The starting design is a nanobody that sits against the tail end of its target, a YdhG-like domain-containing protein. Its CDR1, CDR2 and framework gather around that tail, while CDR3 reaches across a neighbouring helix to a patch of tyrosines.

Target: MSSTFLTVDEYIDSLSGKAKANATIVRKIIKESAPDAEEGIFYNMPGYKLNGPLVYFASYEKHIGFYPTPSGIETFKRELAIYKSAKGSVQFPLSKPMPLKLISKIVKFRVKDNLRLRVSPS

Starting nanobody: QVQLQESGGGLVQAGGSLRLSCAASERISSFHLMGWFRQAPGREREFLAQIRLSGGSTYYAESVKDRTTISRDNAKNTVYLEMNNLNADDTGIYFCAARKRFATPEEQEEYYWGQGTQVTVSS

Every structure and outcome here is computed, and none has been checked by experiment. Numbering runs sequentially along each chain, without an antibody scheme. All swaps are in the binder, and each trial builds on the baseline, the best design so far.

## Trial 1

Is changing histidine 32 to phenylalanine, alanine 103 to valine and glutamine 108 to glutamate a gain or a loss for binding? A predicted loss.

In the baseline, His32 hydrogen-bonds to the backbone of target Asn51 and Asn114, which a phenylalanine side chain cannot do. Ala103 bonds through its backbone to target Tyr43, and Gln108 rests against target Pro70 and Lys87. The variant has no reliable placement, so the culprit is unclear.

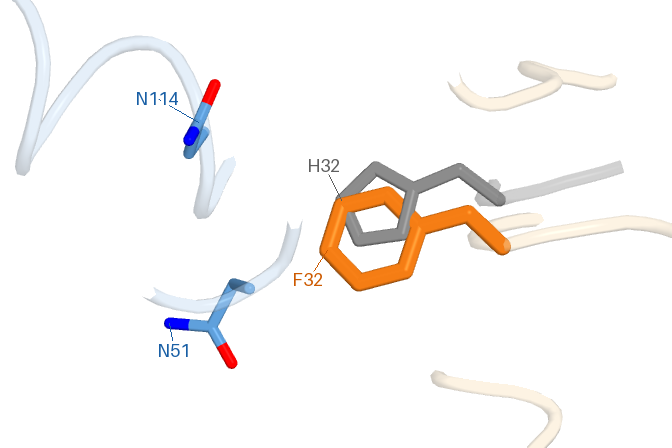
Histidine 32 to phenylalanine beside target Asn51 and Asn114, with the old side chain gray, the new one orange and target residues blue. Dashes in these pictures mark polar contacts in a single prediction; the text counts only contacts that most of the models share.

## Trial 2

What happens to affinity with glycine 35 to leucine, tyrosine 59 to asparagine and alanine 98 to glycine? Predicted affinity falls sharply.

Tyr59 lies against target Arg116, while Gly35 and Ala98 only graze target Leu117. No dependable pose emerges. Losing the ring or crowding position 35 could be responsible.

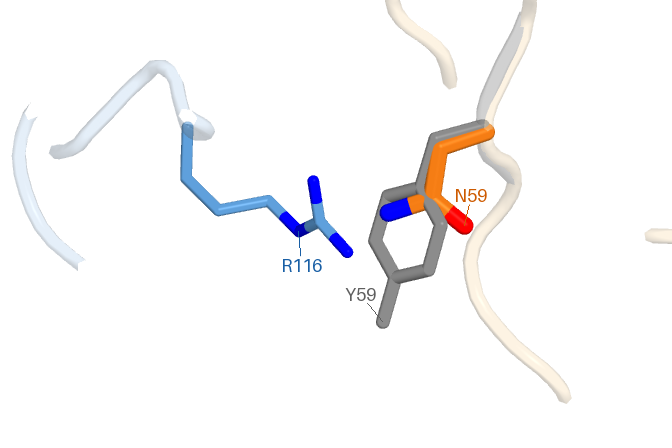
Tyrosine 59 to asparagine near target Arg116, overlaid on the baseline pose.

## Trial 3

Do leucine 33 to isoleucine and phenylalanine 102 to glutamine compromise recognition? Yes, modelled recognition suffers.

Leu33 nestles against target Arg116 and Leu117, and Phe102 just brushes target Pro53. The variant's position is uncertain, and the old contacts offer little explanation.

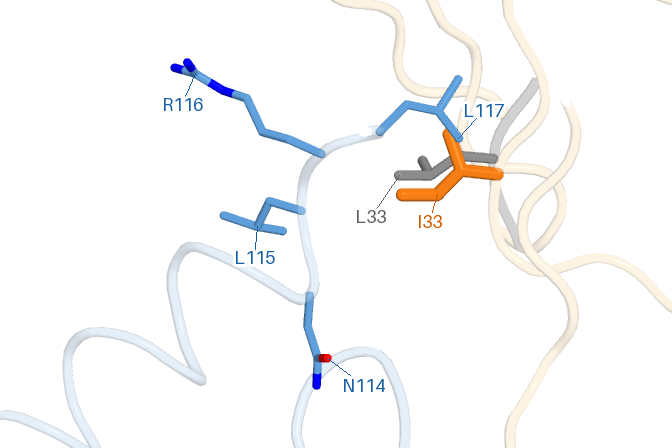
Leucine 33 to isoleucine beside target Asn114, Leu115, Arg116 and Leu117.

## Trial 4

Will the target be bound less tightly after arginine 101 to leucine and glutamine 108 to tryptophan? No, about equally tightly by prediction, so the baseline stays.

Leu101 packs against target Pro53, which the arginine hardly reached. Trp108 keeps the contact with target Pro70 but gives up Lys87. Both positions appear to tolerate a greasy side chain.

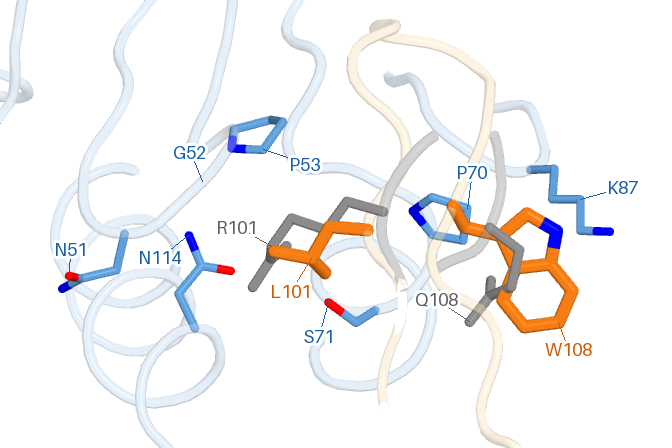
Glutamine 108 to tryptophan and arginine 101 to leucine, with target Pro53, Pro70 and Lys87.

## Trial 5

With leucine 33 to isoleucine and arginine 52 to leucine, does the nanobody hold on as well as before? Yes, about as well in the model, and neither swap is kept.

Ile33 preserves the packing on target Arg116 and Leu117, while Leu52 forfeits a hydrogen bond to target Asn51 at little apparent cost. Since isoleucine is tolerated here, suspicion for trial 3 shifts toward Gln102.

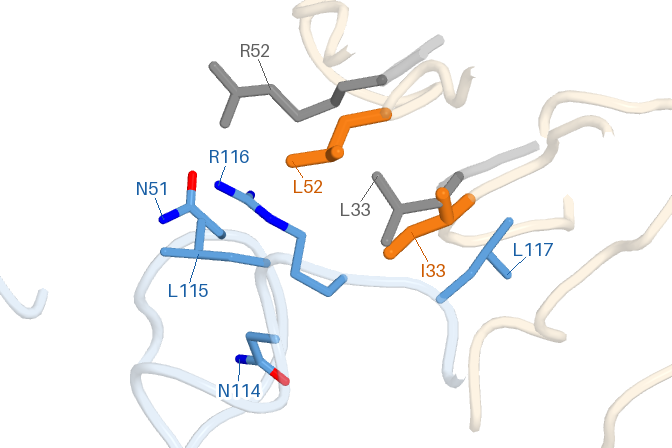
Leucine 33 to isoleucine and arginine 52 to leucine, with target Asn51, Arg116 and Leu117.

## Trial 6

Would you call tyrosine 59 to isoleucine with arginine 99 to threonine a gain or a loss? The prediction is a large loss.

Arg99 forms a salt bridge with target Asp113 and hydrogen-bonds to the backbone of Asp113 and Arg116. Short, neutral threonine is unlikely to replace these links, and position 59 also loses its ring. The variant cannot be placed reliably.

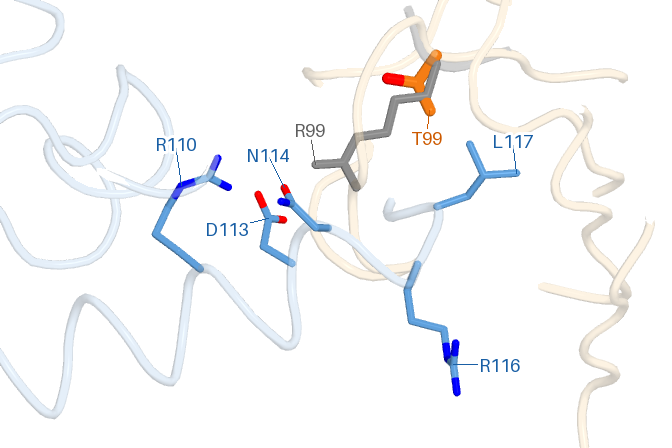
Arginine 99 to threonine near target Arg110, Asp113 and Arg116, overlaid on the baseline pose.

## Trial 7

How does affinity respond to arginine 52 to phenylalanine and arginine 99 to tryptophan? Computed affinity drops steeply.

No convincing pose remains. Arg52's bond to target Asn51 seemed dispensable in trial 5, so the likelier problem is a bulky, uncharged ring facing target Asp113.

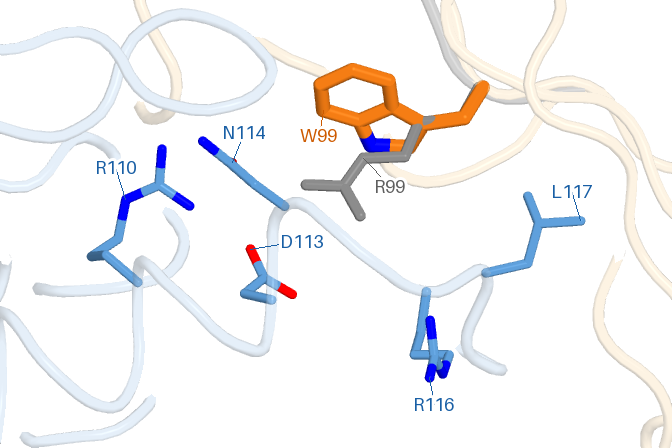
Arginine 99 to tryptophan near target Asp113 and Arg116, overlaid on the baseline pose.

## Trial 8

Is recognition compromised by methionine 34 to isoleucine and glutamate 109 to leucine? Yes, severely, according to the prediction.

Met34 only skims target Leu117, whereas Glu109 forms a salt bridge with target Arg110. Leucine may suit these charged surroundings poorly, though with no trustworthy pose, an effect of Ile34 on the nanobody's core is also possible.

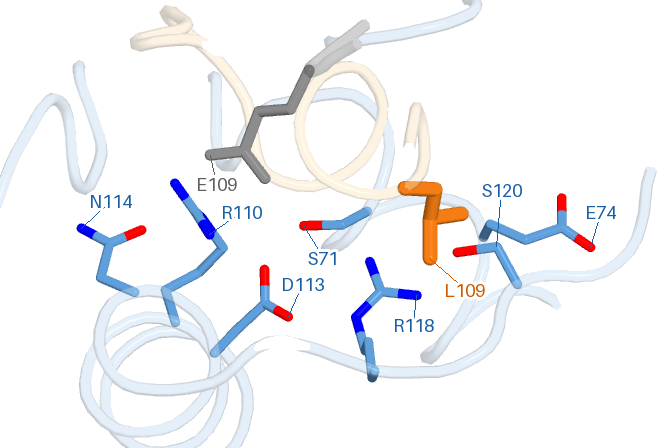
Glutamate 109 to leucine near target Arg110, Asp113 and Arg118, overlaid on the baseline pose.

## Trial 9

Will binding be looser after arginine 99 to histidine and alanine 103 to tyrosine? Yes, it is expected to be much looser.

Histidine is shorter than arginine and mostly neutral, probably a poor partner for target Asp113. Tyr103 adds bulk where the backbone met target Tyr43. The pose is too uncertain to separate these effects.

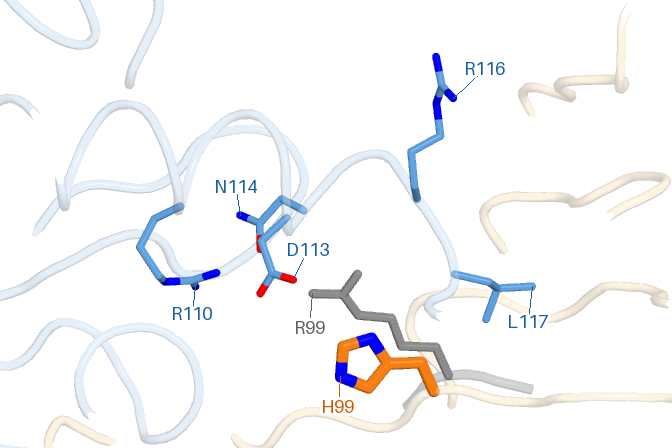
Arginine 99 to histidine near target Arg110, Asp113 and Arg116.

## Trial 10

Does the grip hold up with proline 105 to leucine and glutamine 108 to tryptophan? No, the modelled grip weakens.

Pro105 sits among target Tyr43, Tyr56 and Tyr67, and the variant finds no clear placement. Trp108 was tolerated in trial 4, which points to the lost proline, whose ring may both fit the tyrosines and stiffen CDR3.

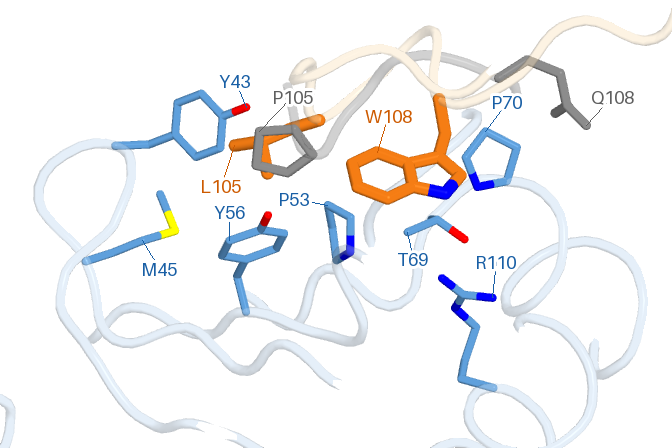
Proline 105 to leucine and glutamine 108 to tryptophan, with target Tyr43, Tyr56 and Pro70.

## Trial 11

In your view, do arginine 99 to leucine and tyrosine 111 to serine help or hurt binding? They hurt it badly in the prediction.

Leucine offers target Asp113 no charge, and serine removes the ring that covered target Leu117 and Arg118. Either could explain why no credible pose is found.

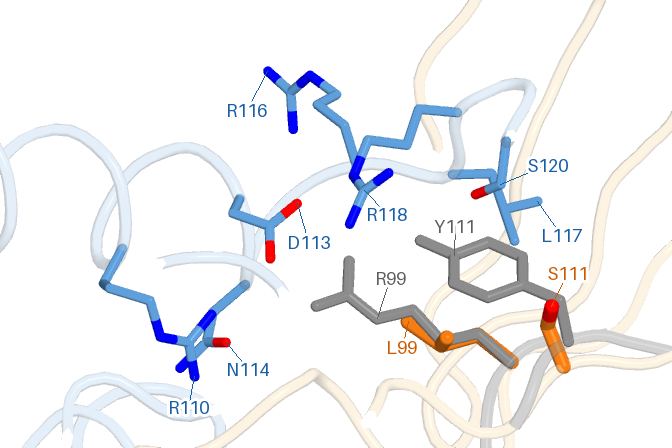
Arginine 99 to leucine and tyrosine 111 to serine near target Asp113, Leu117 and Arg118, overlaid on the baseline pose.

## Trial 12

What becomes of affinity with histidine 32 to serine and arginine 99 to lysine? Predicted affinity rises, and this variant becomes the baseline.

Lys99 keeps the hydrogen bond to target Asp113's backbone, though the salt bridge and the bond to Arg116 are absent here. It stays positive yet no longer sits close to target Arg110, which may ease repulsion. Ser32 bonds to target Asn51 through its own backbone, and binder Leu33 gains packing on target Leu115. Neither swap can take sole credit.

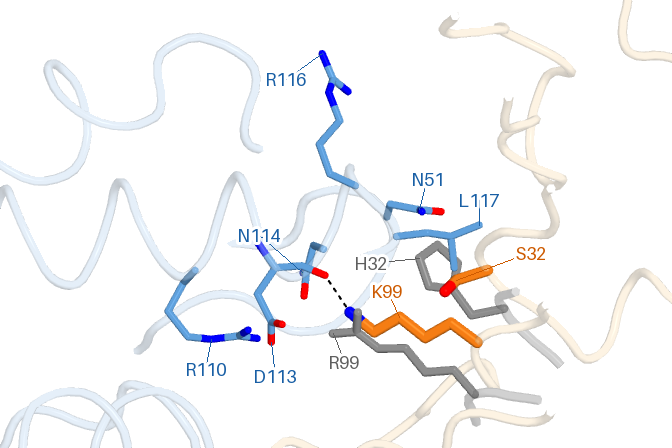
Arginine 99 to lysine and histidine 32 to serine, with target Asn51, Arg110 and Asp113.

## Trial 13

Do arginine 101 to aspartate and phenylalanine 102 to proline impair recognition? No, computed recognition improves, and both swaps carry forward.

Asp101 packs against target Pro53, where the arginine only grazed Asn51. Pro102 makes little contact but may steady the loop. Binder Pro105 picks up target Met45 and Tyr67, and binder Arg52 bonds to target Asn114's backbone. The gain comes despite losing the Leu33 contact with target Leu115 and Glu109's salt bridge to target Arg110, so that particular bridge seems optional.

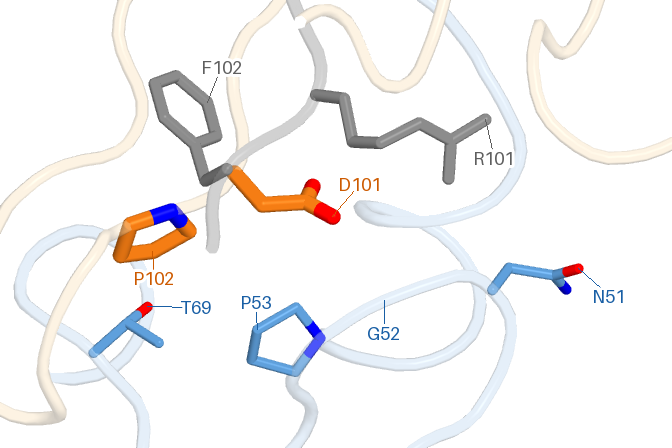
Arginine 101 to aspartate and phenylalanine 102 to proline, with target Asn51, Pro53 and Thr69.

## Trial 14

Will the target be held less tightly after arginine 52 to asparagine, tyrosine 59 to histidine and aspartate 101 to asparagine? No, more tightly by prediction, making this the new baseline.

Asn101 hydrogen-bonds to the backbone of target Asn51 and Asn114, taking over a role that Asn52 gives up. Its amide can donate hydrogen bonds, as charged aspartate cannot. His59 keeps a flat ring against target Arg116. Binder Ser54 gains a bond to target Asn51, and Leu33 regains target Leu115, while CDR3 loses some contact with the tyrosine patch. The swaps' separate contributions are unknown.

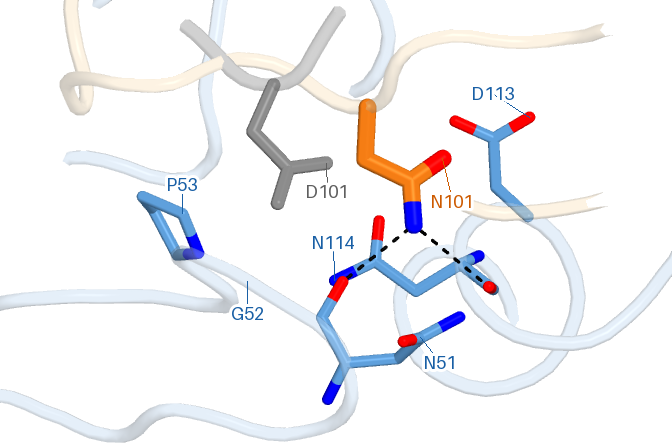
Aspartate 101 to asparagine beside target Asn51, Pro53 and Asn114.

## Trial 15

Does the nanobody hold on as well with glycine 35 to arginine, threonine 104 to serine and proline 105 to leucine? No, its predicted hold is far weaker, and the swaps are dropped.

Leu105 touches more than proline did, adding target Met45 and Tyr67, and Ser104 remains peripheral. However, Arg35 now presses on target Leu117, and binder Leu33 loses its packing on target Leu115, Arg116 and Leu117. A large side chain at 35 plausibly displaces the tail, consistent with trial 2, though losing the proline may also matter.

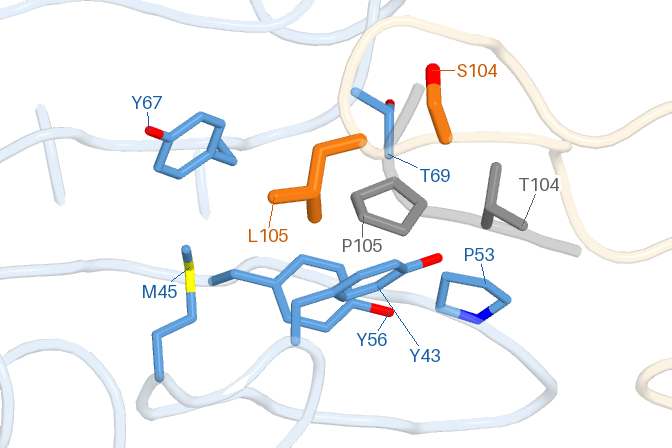
Proline 105 to leucine and threonine 104 to serine, with target Tyr43, Met45, Tyr56 and Tyr67.

## What this target wants

The best design comes from trial 14 and carries Ser32, Asn52, His59, Lys99, Asn101 and Pro102. Its predicted binding is far better than the start's, with moderate confidence in the interface.

Final nanobody: QVQLQESGGGLVQAGGSLRLSCAASERISSFSLMGWFRQAPGREREFLAQINLSGGSTHYAESVKDRTTISRDNAKNTVYLEMNNLNADDTGIYFCAAKKNPATPEEQEEYYWGQGTQVTVSS

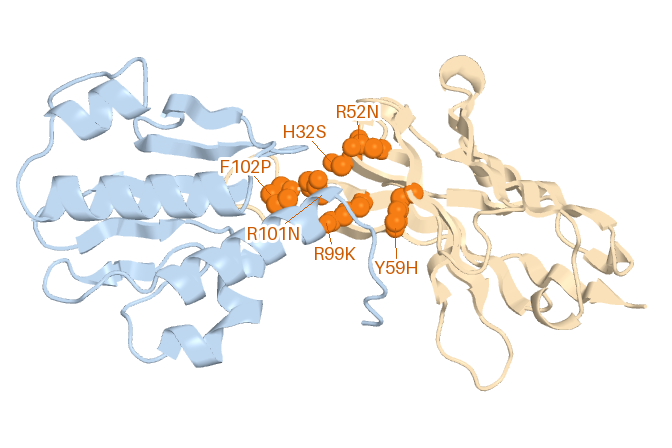
The final complex, with the target pale blue, the binder pale orange and side chains that differ from the start as orange spheres.

The predictions favor a snug cradle for the target's tail, Leu115 to Val119. Binder Leu33, Phe37 and Tyr111 supply hydrophobic packing, Gln50 bonds to the tail's backbone, and a ring at 59 meets target Arg116.

They also favor a long, positive side chain at binder position 99. In the final model, Lys99 forms a salt bridge with target Asp113, and Glu109 forms one with target Arg118. Polar Asn101 and Ser54 serve the target's Asn51 and Asn114 region, while compact Pro105 rests on target Tyr43 and Tyr56.

Positions 52 and 108 look more forgiving. The changes to avoid appear to be uncharged residues at 99, bulk at 35 or 103, and leucine at 105 or 109, although each was tried only alongside other swaps.